# Side-chain edits in a nanobody against a BrnT family toxin

The target is a bacterial BrnT family toxin.

Target sequence: MPDVNHILNEILFEWDSRKATTNLRKHGVRLELACEVFFDPFLYVVDEHEYVADELREKVIGLTRDWQLIFVVYVMREDRIRLVSAREATAAERMLYENQ

Starting nanobody, numbered sequentially along the chain: EVQLVESGGGLVQPGGSLRLSCAASGFFFMVYPMSWVRQAPGKGLEWVATISGISGFTYYVDSVKGRFTISRDNAKKSLYLQMNSLRAEDTAVYYCARLNHFPRFGEDVSNFEHRGQGTLVTVSS

Backbone model:
């Protein structure tokens, strides 16, 4: 399965190309757009941890450059960020982000 | 498991400088905002400075602006506080703290989930 590599602001992001296609179909969000969230100074780390196949998955909520609020699931690799999925934040998640 | 270890404290004369370090492990350091907080003898915790994750945005308490610089090295998983023009009122135990979000203006930042054991800075003649 080919991985996609994407560099934004000198940070290397990666994802599975088939998962990116599924994510776009299911959620209407391109993973390239989701990368922007990591540069939101107000990025919110959701205090919920999940291990899948011995990899720690973390969750963040943040704004894209065009002001979309996105919920992102990712895994940190040593020198890169691997995106698992991304979707628009729910109303409850927006409240969490805004009422910090 | 989250671990934060502060170092670099010591005794220094007024007007002197110190550089504090914090070694982080057990979490994805580069994504998390990080803060320095301090506790003077007989007082509560006081927020000093925060730096955001990847974006590197900084924010300082007014009393240290122009004198202190917070920075991070994400490759080394390290947080720093460069303290210049030190004053007696900077005497405190300094703690490194991990946050889940960058604090909004006016938000109470004294309640930290994860912090280290601290490093003592004494500014005295």
């Amino acid at each position: 399965m080919p991985d996609v590599n994407h560099i934004l602001n000198e940070i290397l992001f990666e994802w599975d190309s088939r998962k990116a296609t599924t994510n776009l179909r299911k959620h209407g969000v391109r993973l390239e757009l989701a990368c922007e969230v990591f540069f939101d100074p107000f990025l919110y780390v959701v205090d919920e941890h999940e291990y899948v196949a011995d990899e720690l998955r973390e969750k963040v909520i943040g704004l894209t450059r065009d002001w979309q609020l996105i919920f992102v699931v990712y895994v940190m690799r040593e020198d890169r960020i691997r995106l698992v999925s991304a979707r628009e934040a729910t109303a409850a998640e927006r409240m969490l982000y805004e009422n910090q | 498991e989250v671990q934060l270890v502060e170092s670099g404290g010591g005794l220094v004369q007024p007007g002197g400088s110190l550089r504090l370090s914090c070694a982080a492990s057990g979490f994805f350091f580069m994504v998390y905002p990080m803060s320095w907080v301090r506790q003077a003898p007989g007082k509560g915790l006081e927020w000093v400075a925060t730096i955001s994750g990847i974006s590197g945005f900084t924010y300082y308490v007014d009393s240290v602006k122009g004198r202190f610089t917070i920075s991070r090295d994400n490759a080394k998983k390290s947080l720093y506080l460069q303290m210049n023009s030190l004053r007696a009122e900077d005497t405190a135990v300094y703690y490194c703290a991990r946050l889940n979000h960058f604090p909004r203006f006016g938000e109470d930042v004294s309640n930290f989930e994860h912090r280290g054991q601290g490093t003592l800075v004494t500014v005295s003649s």

All structures and binding changes described here come from computational prediction, not from experiment.

## Variant 1

Q: With the starting nanobody as the reference, what does p.His101Asn in CDR3 do?

A: The variant is predicted to bind more weakly and is dropped. Binder His101 lies against target Tyr44 and Gln100 and hydrogen-bonds to the latter. Asparagine keeps both neighbours but loses the bond, perhaps because its reach is shorter.

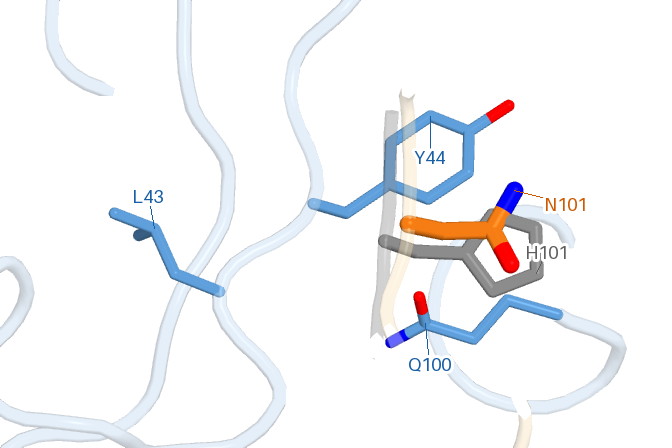
The p.His101Asn edit, with the old side chain in gray, the new one in orange, and target Leu43, Tyr44 and Gln100 in blue. Each close-up shows one of several predicted models, with close polar atoms joined by dashes; the description keeps to bonds found in a majority of the models.

## Variant 2

Q: How does p.Ile54Thr in CDR2 fare?

A: It is predicted to bind more weakly, so the reference stands. Binder Ile54 meets target Ile11, Phe38 and Phe39. Threonine hydrogen-bonds to the Phe38 backbone but rests only on Phe39, and binder Phe28 and Met30 also change contacts. The new bond apparently cannot repay the lost hydrophobic cover.

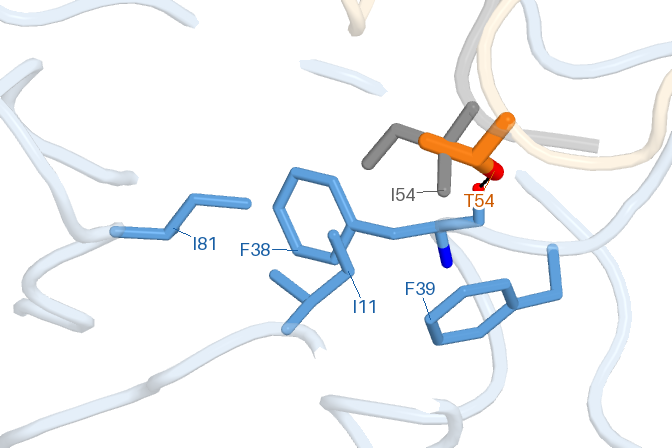
The p.Ile54Thr edit beside target Ile11, Phe38, Phe39 and Ile81.

## Variant 3

Q: What follows from p.Phe28Thr/p.Ile54Leu, in CDR1 and CDR2?

A: This variant is predicted to bind more tightly and becomes the reference. Binder Phe28 spreads over target Glu58, Tyr74, Val75 and Met76, whereas threonine touches Met76 and hydrogen-bonds to Glu58, which loses its contact with binder Tyr32. Binder Leu54 keeps isoleucine's hydrophobic partners. A hydroxyl plausibly suits the carboxylate better than a phenyl ring does, but neither edit is tested alone.

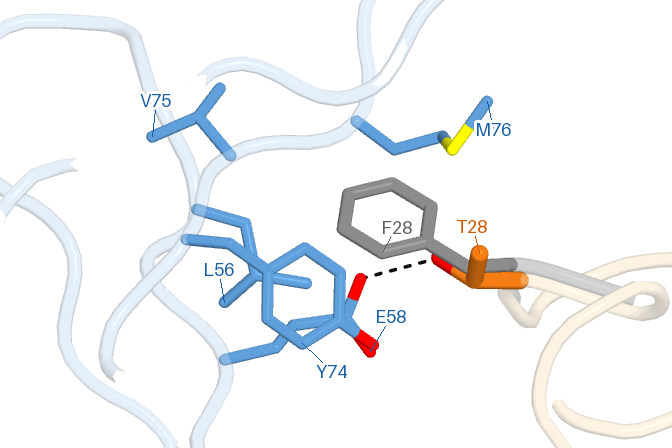
The p.Phe28Thr edit near target Glu58, Tyr74, Val75 and Met76.

## Variant 4

Q: What happens with p.Ser52Ile/p.Arg104Phe, in CDR2 and CDR3?

A: The pair is predicted to bind much more weakly and is discarded. In the reference, binder Ser52 touches target Pro41, and binder Arg104 lies along target Phe42 and Gln100. The variant cannot be placed reliably, so crowding by the branched isoleucine is only a guess.

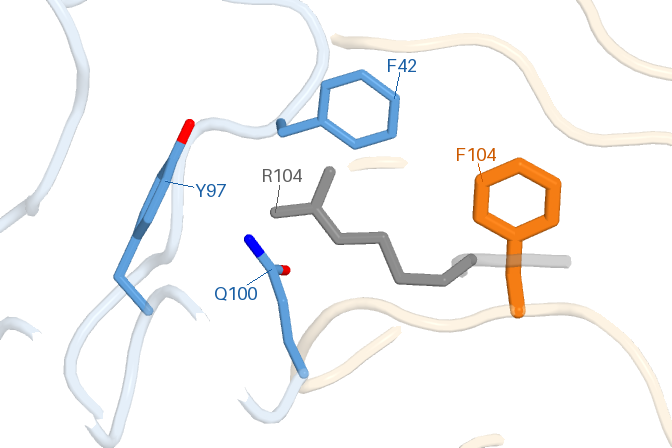
The p.Arg104Phe edit overlaid on the reference pose, with target Phe42, Tyr97 and Gln100.

## Variant 5

Q: How does p.Leu54Ile/p.Ser55Met in CDR2 compare with the reference?

A: It is predicted to bind far more weakly, and neither edit is kept. Binder position 54 still meets target Ile11, Phe38 and Phe39, while binder Met55 retains target Phe39 but loses serine's contact with Pro41. Methionine may be too long here, although isoleucine's different branching could also matter.

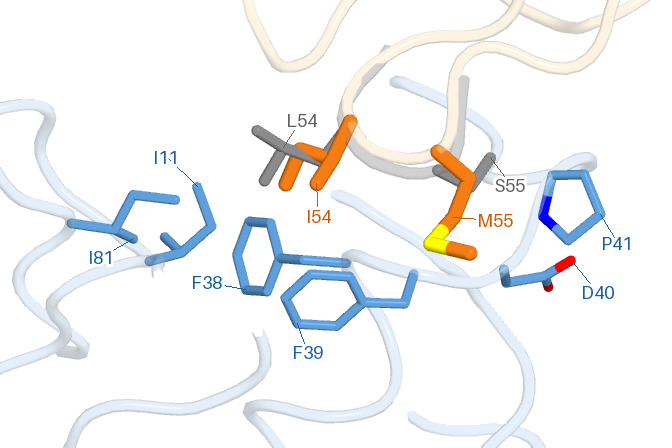
The p.Leu54Ile/p.Ser55Met edits among target Ile11, Phe38, Phe39 and Pro41.

## Variant 6

Q: What is the effect of p.Ser55Phe/p.His101Trp?

A: The reference stays, as this variant is predicted to bind much more weakly. Binder Ser55 normally adjoins target Phe39 and Pro41, and binder His101 adjoins target Tyr44 and Gln100. One or both larger rings may not fit, but there is no trustworthy bound structure to check.

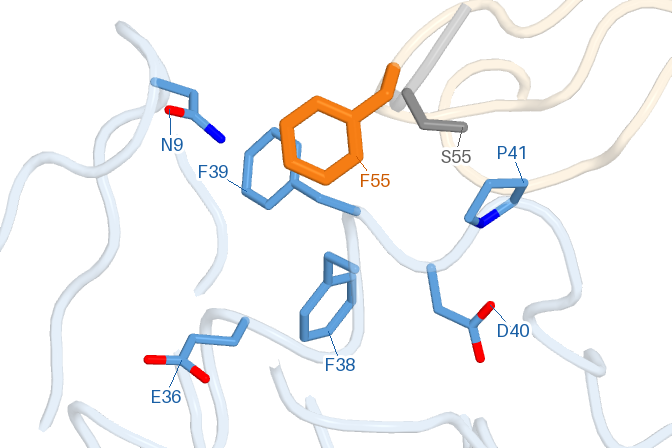
The p.Ser55Phe edit superimposed on the reference pose, near target Phe38, Phe39, Asp40 and Pro41.

## Variant 7

Q: Where does p.Leu54Asp/p.Arg104Ile lead?

A: The nanobody is predicted to bind far more weakly, so both edits are set aside. Its placement is uncertain. Aspartate would bring a charge against target Ile11, Phe38 and Phe39, which is probably costly, and isoleucine lacks arginine's reach toward target Phe42 and Gln100.

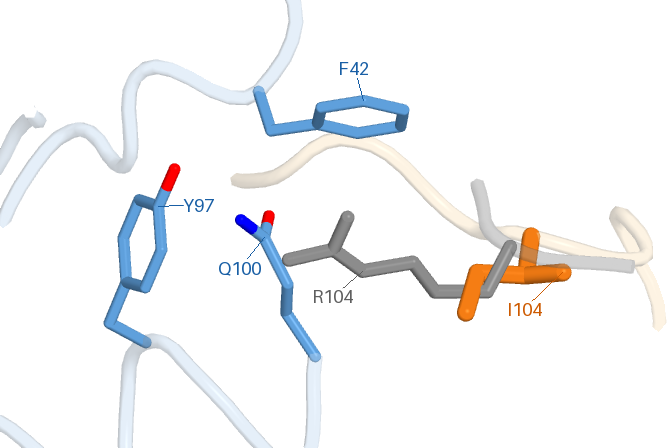
The p.Arg104Ile edit with target Phe42, Tyr97 and Gln100.

## Variant 8

Q: What does p.Asn100Val/p.His101Asn do in CDR3?

A: This pair is predicted to bind much more weakly and is not retained. Binder Asn100 shares a main-chain hydrogen bond with target Val45; valine loses it and touches target Asp47 instead. Binder Asn101 keeps target Tyr44 but leaves target Gln100. Since valine has the same backbone groups, the lost bond suggests that the loop shifts.

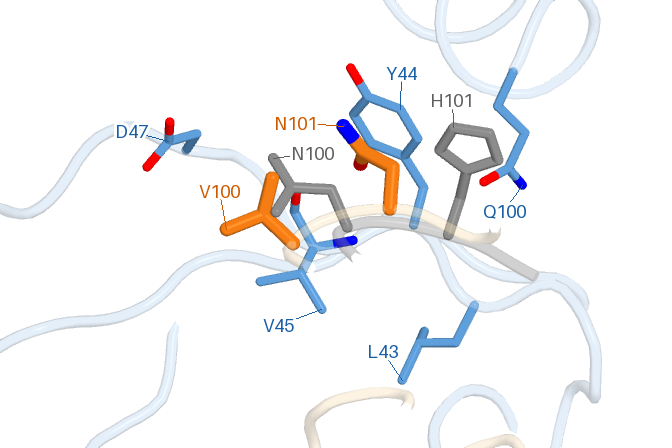
The p.Asn100Val/p.His101Asn edits facing target Tyr44, Val45, Asp47 and Gln100.

## Variant 9

Q: How does the nanobody respond to p.Tyr32Ile/p.Ser55Arg, in CDR1 and CDR2?

A: It is predicted to bind far more weakly, leaving the reference unchanged. The edits remove the ring resting on target Val45 and put a long, charged side chain where serine meets target Phe39 and Pro41. Either could disturb the fit, but no dependable pose emerges.

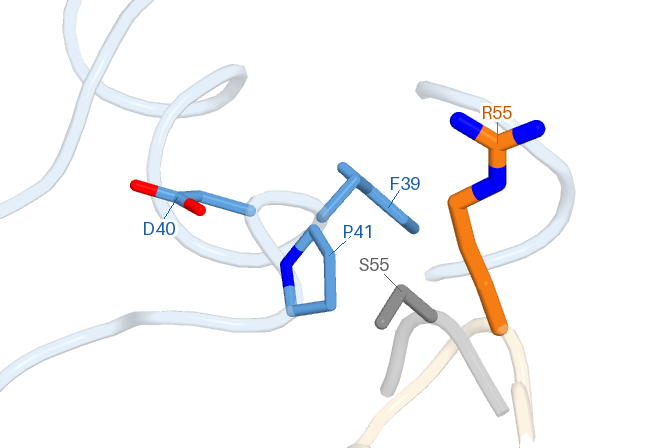
The p.Ser55Arg edit beside target Phe39, Asp40 and Pro41.

## Variant 10

Q: What comes of p.Phe102Tyr/p.Pro103Leu in CDR3?

A: The variant is predicted to bind more weakly and is dropped. Binder Tyr102 keeps target Phe42 and adds Gln100. Binder Pro103 only grazes target Phe42, and leucine finds no lasting partner. Losing proline's rigidity, or partly burying tyrosine's hydroxyl, may outweigh the added contact.

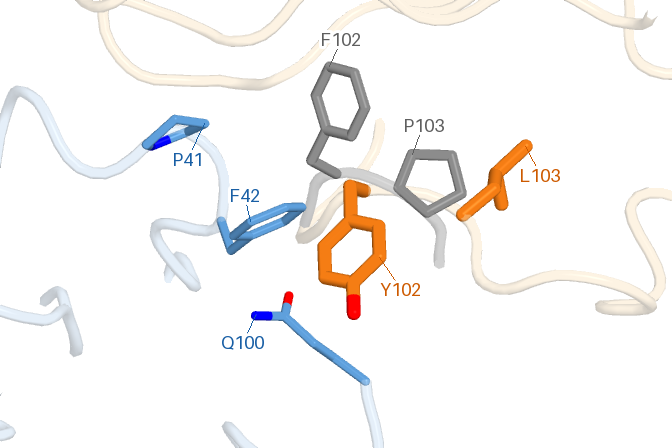
The p.Phe102Tyr/p.Pro103Leu edits near target Pro41, Phe42 and Gln100.

## Variant 11

Q: How does p.Val31Ile/p.Phe102Ile, in CDR1 and CDR3, turn out?

A: It is predicted to bind more tightly, and both edits enter the reference. Binder Ile31 keeps valine's contact with target Tyr74 and also reaches Phe38, while binder Ile102 still rests on target Phe42. The extra carbon at position 31 may fill a hydrophobic gap, though the two contributions cannot be separated.

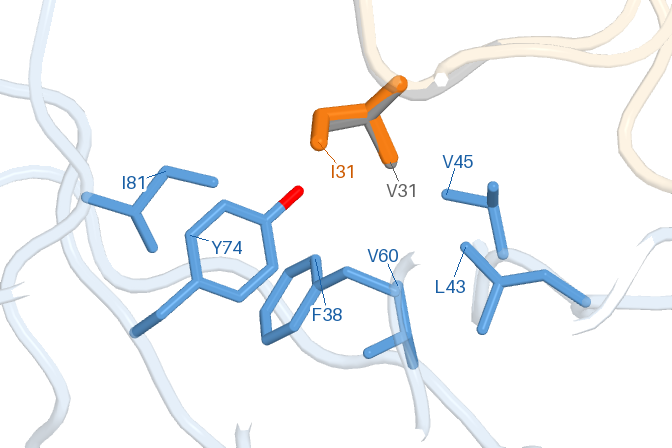
The p.Val31Ile edit among target Phe38, Leu43, Val60 and Tyr74.

## Variant 12

Q: What results from p.Ser52Asp/p.Phe57Gly in CDR2?

A: Predicted to bind much more weakly, this variant is discarded. Binder Ser52 and Phe57 both touch target Pro41 in the reference. Glycine removes the ring, and aspartate might be repelled by nearby target Asp40, but without a credible pose both explanations are tentative.

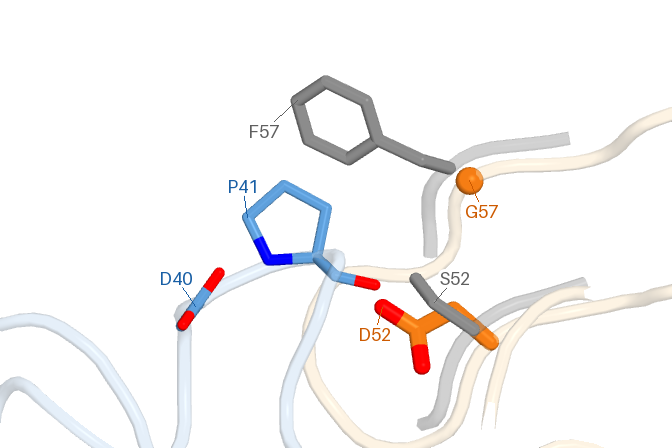
The p.Ser52Asp/p.Phe57Gly edits with target Asp40 and Pro41.

## Variant 13

Q: What does p.Thr28Leu/p.Phe57Ile change?

A: The nanobody is predicted to bind far more weakly, so the reference holds. Binder Leu28 keeps target Met76 and gains Tyr74, but cannot form threonine's hydrogen bond to Glu58. Binder Tyr32 bonds to that glutamate instead, and binder Ser55 joins Ile57 on target Pro41. These gains seemingly fail to replace the hydroxyl at position 28, the ring at position 57, or both.

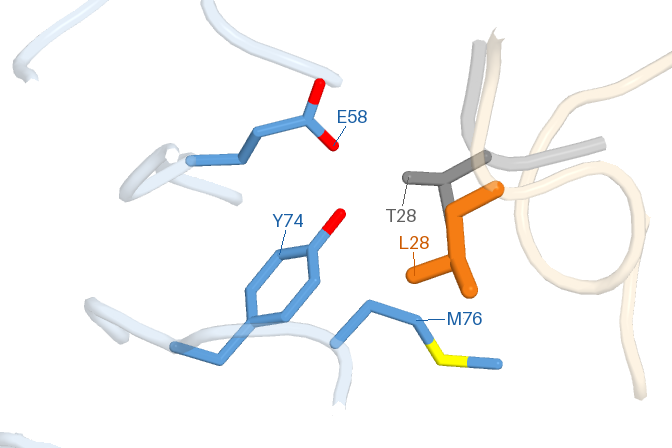
The p.Thr28Leu edit beside target Glu58, Tyr74 and Met76.

## Variant 14

Q: How does p.Met30Gln/p.Tyr59Lys, in CDR1 and CDR2, fare?

A: It is predicted to bind much more weakly and goes no further. In the reference, binder Met30 sits against target Ile11 and Met76, while binder Tyr59 just brushes target Pro41 and Phe42. An amide and a charge may suit these nonpolar surfaces poorly, although the variant's position is unresolved.

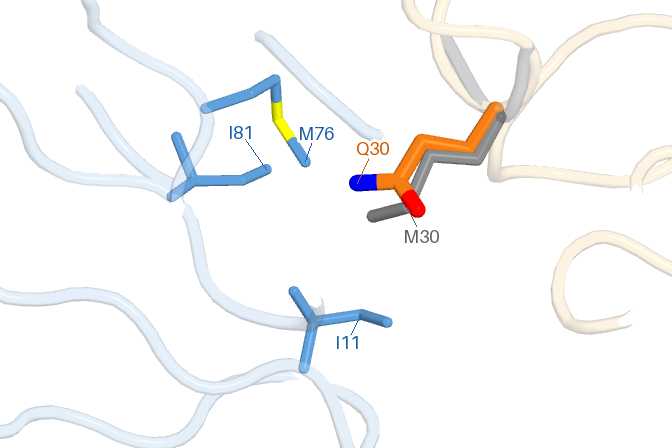
The p.Met30Gln edit laid over the reference pose, with target Ile11, Met76 and Ile81.

## Variant 15

Q: What happens with p.Ser55His/p.Ile102Val?

A: Neither edit is kept, since the pair is predicted to bind far more weakly. Binder His55 retains target Phe39 and adds Pro41, and binder Val102 meets target Phe42 as isoleucine does. The contacts do not explain the decline.

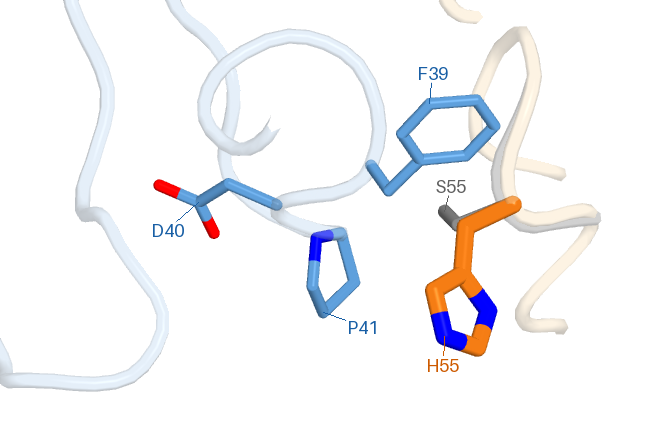
The p.Ser55His edit near target Phe39, Asp40 and Pro41.

## Variant 16

Q: What is the effect of p.Thr28Ser in CDR1?

A: This variant is predicted to bind more tightly and takes over as the reference. Serine preserves the hydrogen bond to target Glu58 and the contact with target Met76, which binder Ile31 now also reaches. Removing threonine's methyl group may let the loop settle closer.

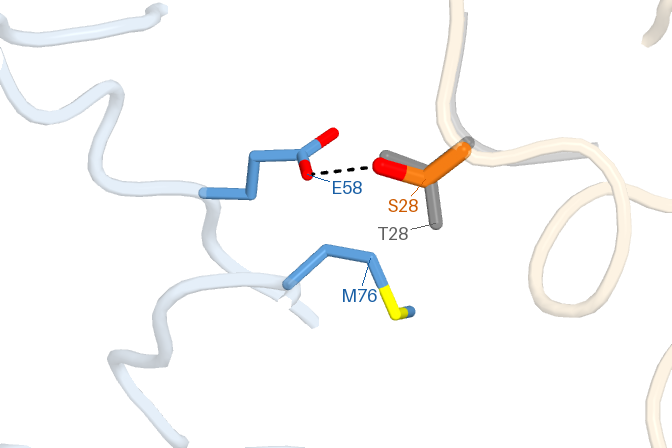
The p.Thr28Ser edit with target Glu58 and Met76.

## What this target wants from a binder

The best design carries p.Phe28Ser/p.Val31Ile/p.Ile54Leu/p.Phe102Ile. It is predicted to bind far more tightly than the starting nanobody, with a confidently modelled interface.

Final sequence: EVQLVESGGGLVQPGGSLRLSCAASGFSFMIYPMSWVRQAPGKGLEWVATISGLSGFTYYVDSVKGRFTISRDNAKKSLYLQMNSLRAEDTAVYYCARLNHIPRFGEDVSNFEHRGQGTLVTVSS

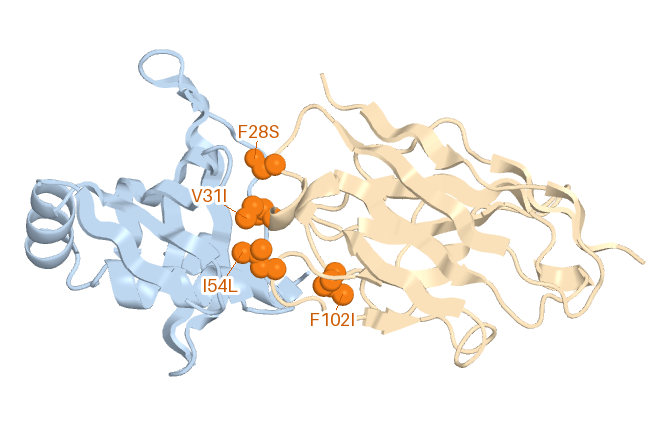
The final complex, with the target in pale blue, the binder in pale orange, and side chains that differ from the start as orange spheres.

In CDR1, the predictions favor a small hydroxyl side chain at position 28, bonded to target Glu58. Hydrophobic contacts accompany it: binder Met30 on target Met76, binder Ile31 on target Phe38, Tyr74 and Met76, and binder Tyr32 on target Val45.

In CDR2, they favor nonpolar Leu54 against target Ile11 and Phe39, with the binder's small Ser52 and Ser55 and aromatic Phe57 along target Phe39 and Pro41.

In CDR3, they favor keeping binder Asn100, which hydrogen-bonds to target Asp47 and the Val45 backbone, and binder His101 against target Tyr44 and Gln100. An aliphatic Ile102 suffices to cover target Phe42, while binder Arg104 bonds to the backbone of target Glu98 and Gln100.

The predictions disfavor polar or charged residues at binder position 54, asparagine at 101, larger side chains at 52 or 55, and loss of the ring at 57 or the arginine at 104. Only threonine at 54 and asparagine at 101 are tested alone, so the other cautions are less certain.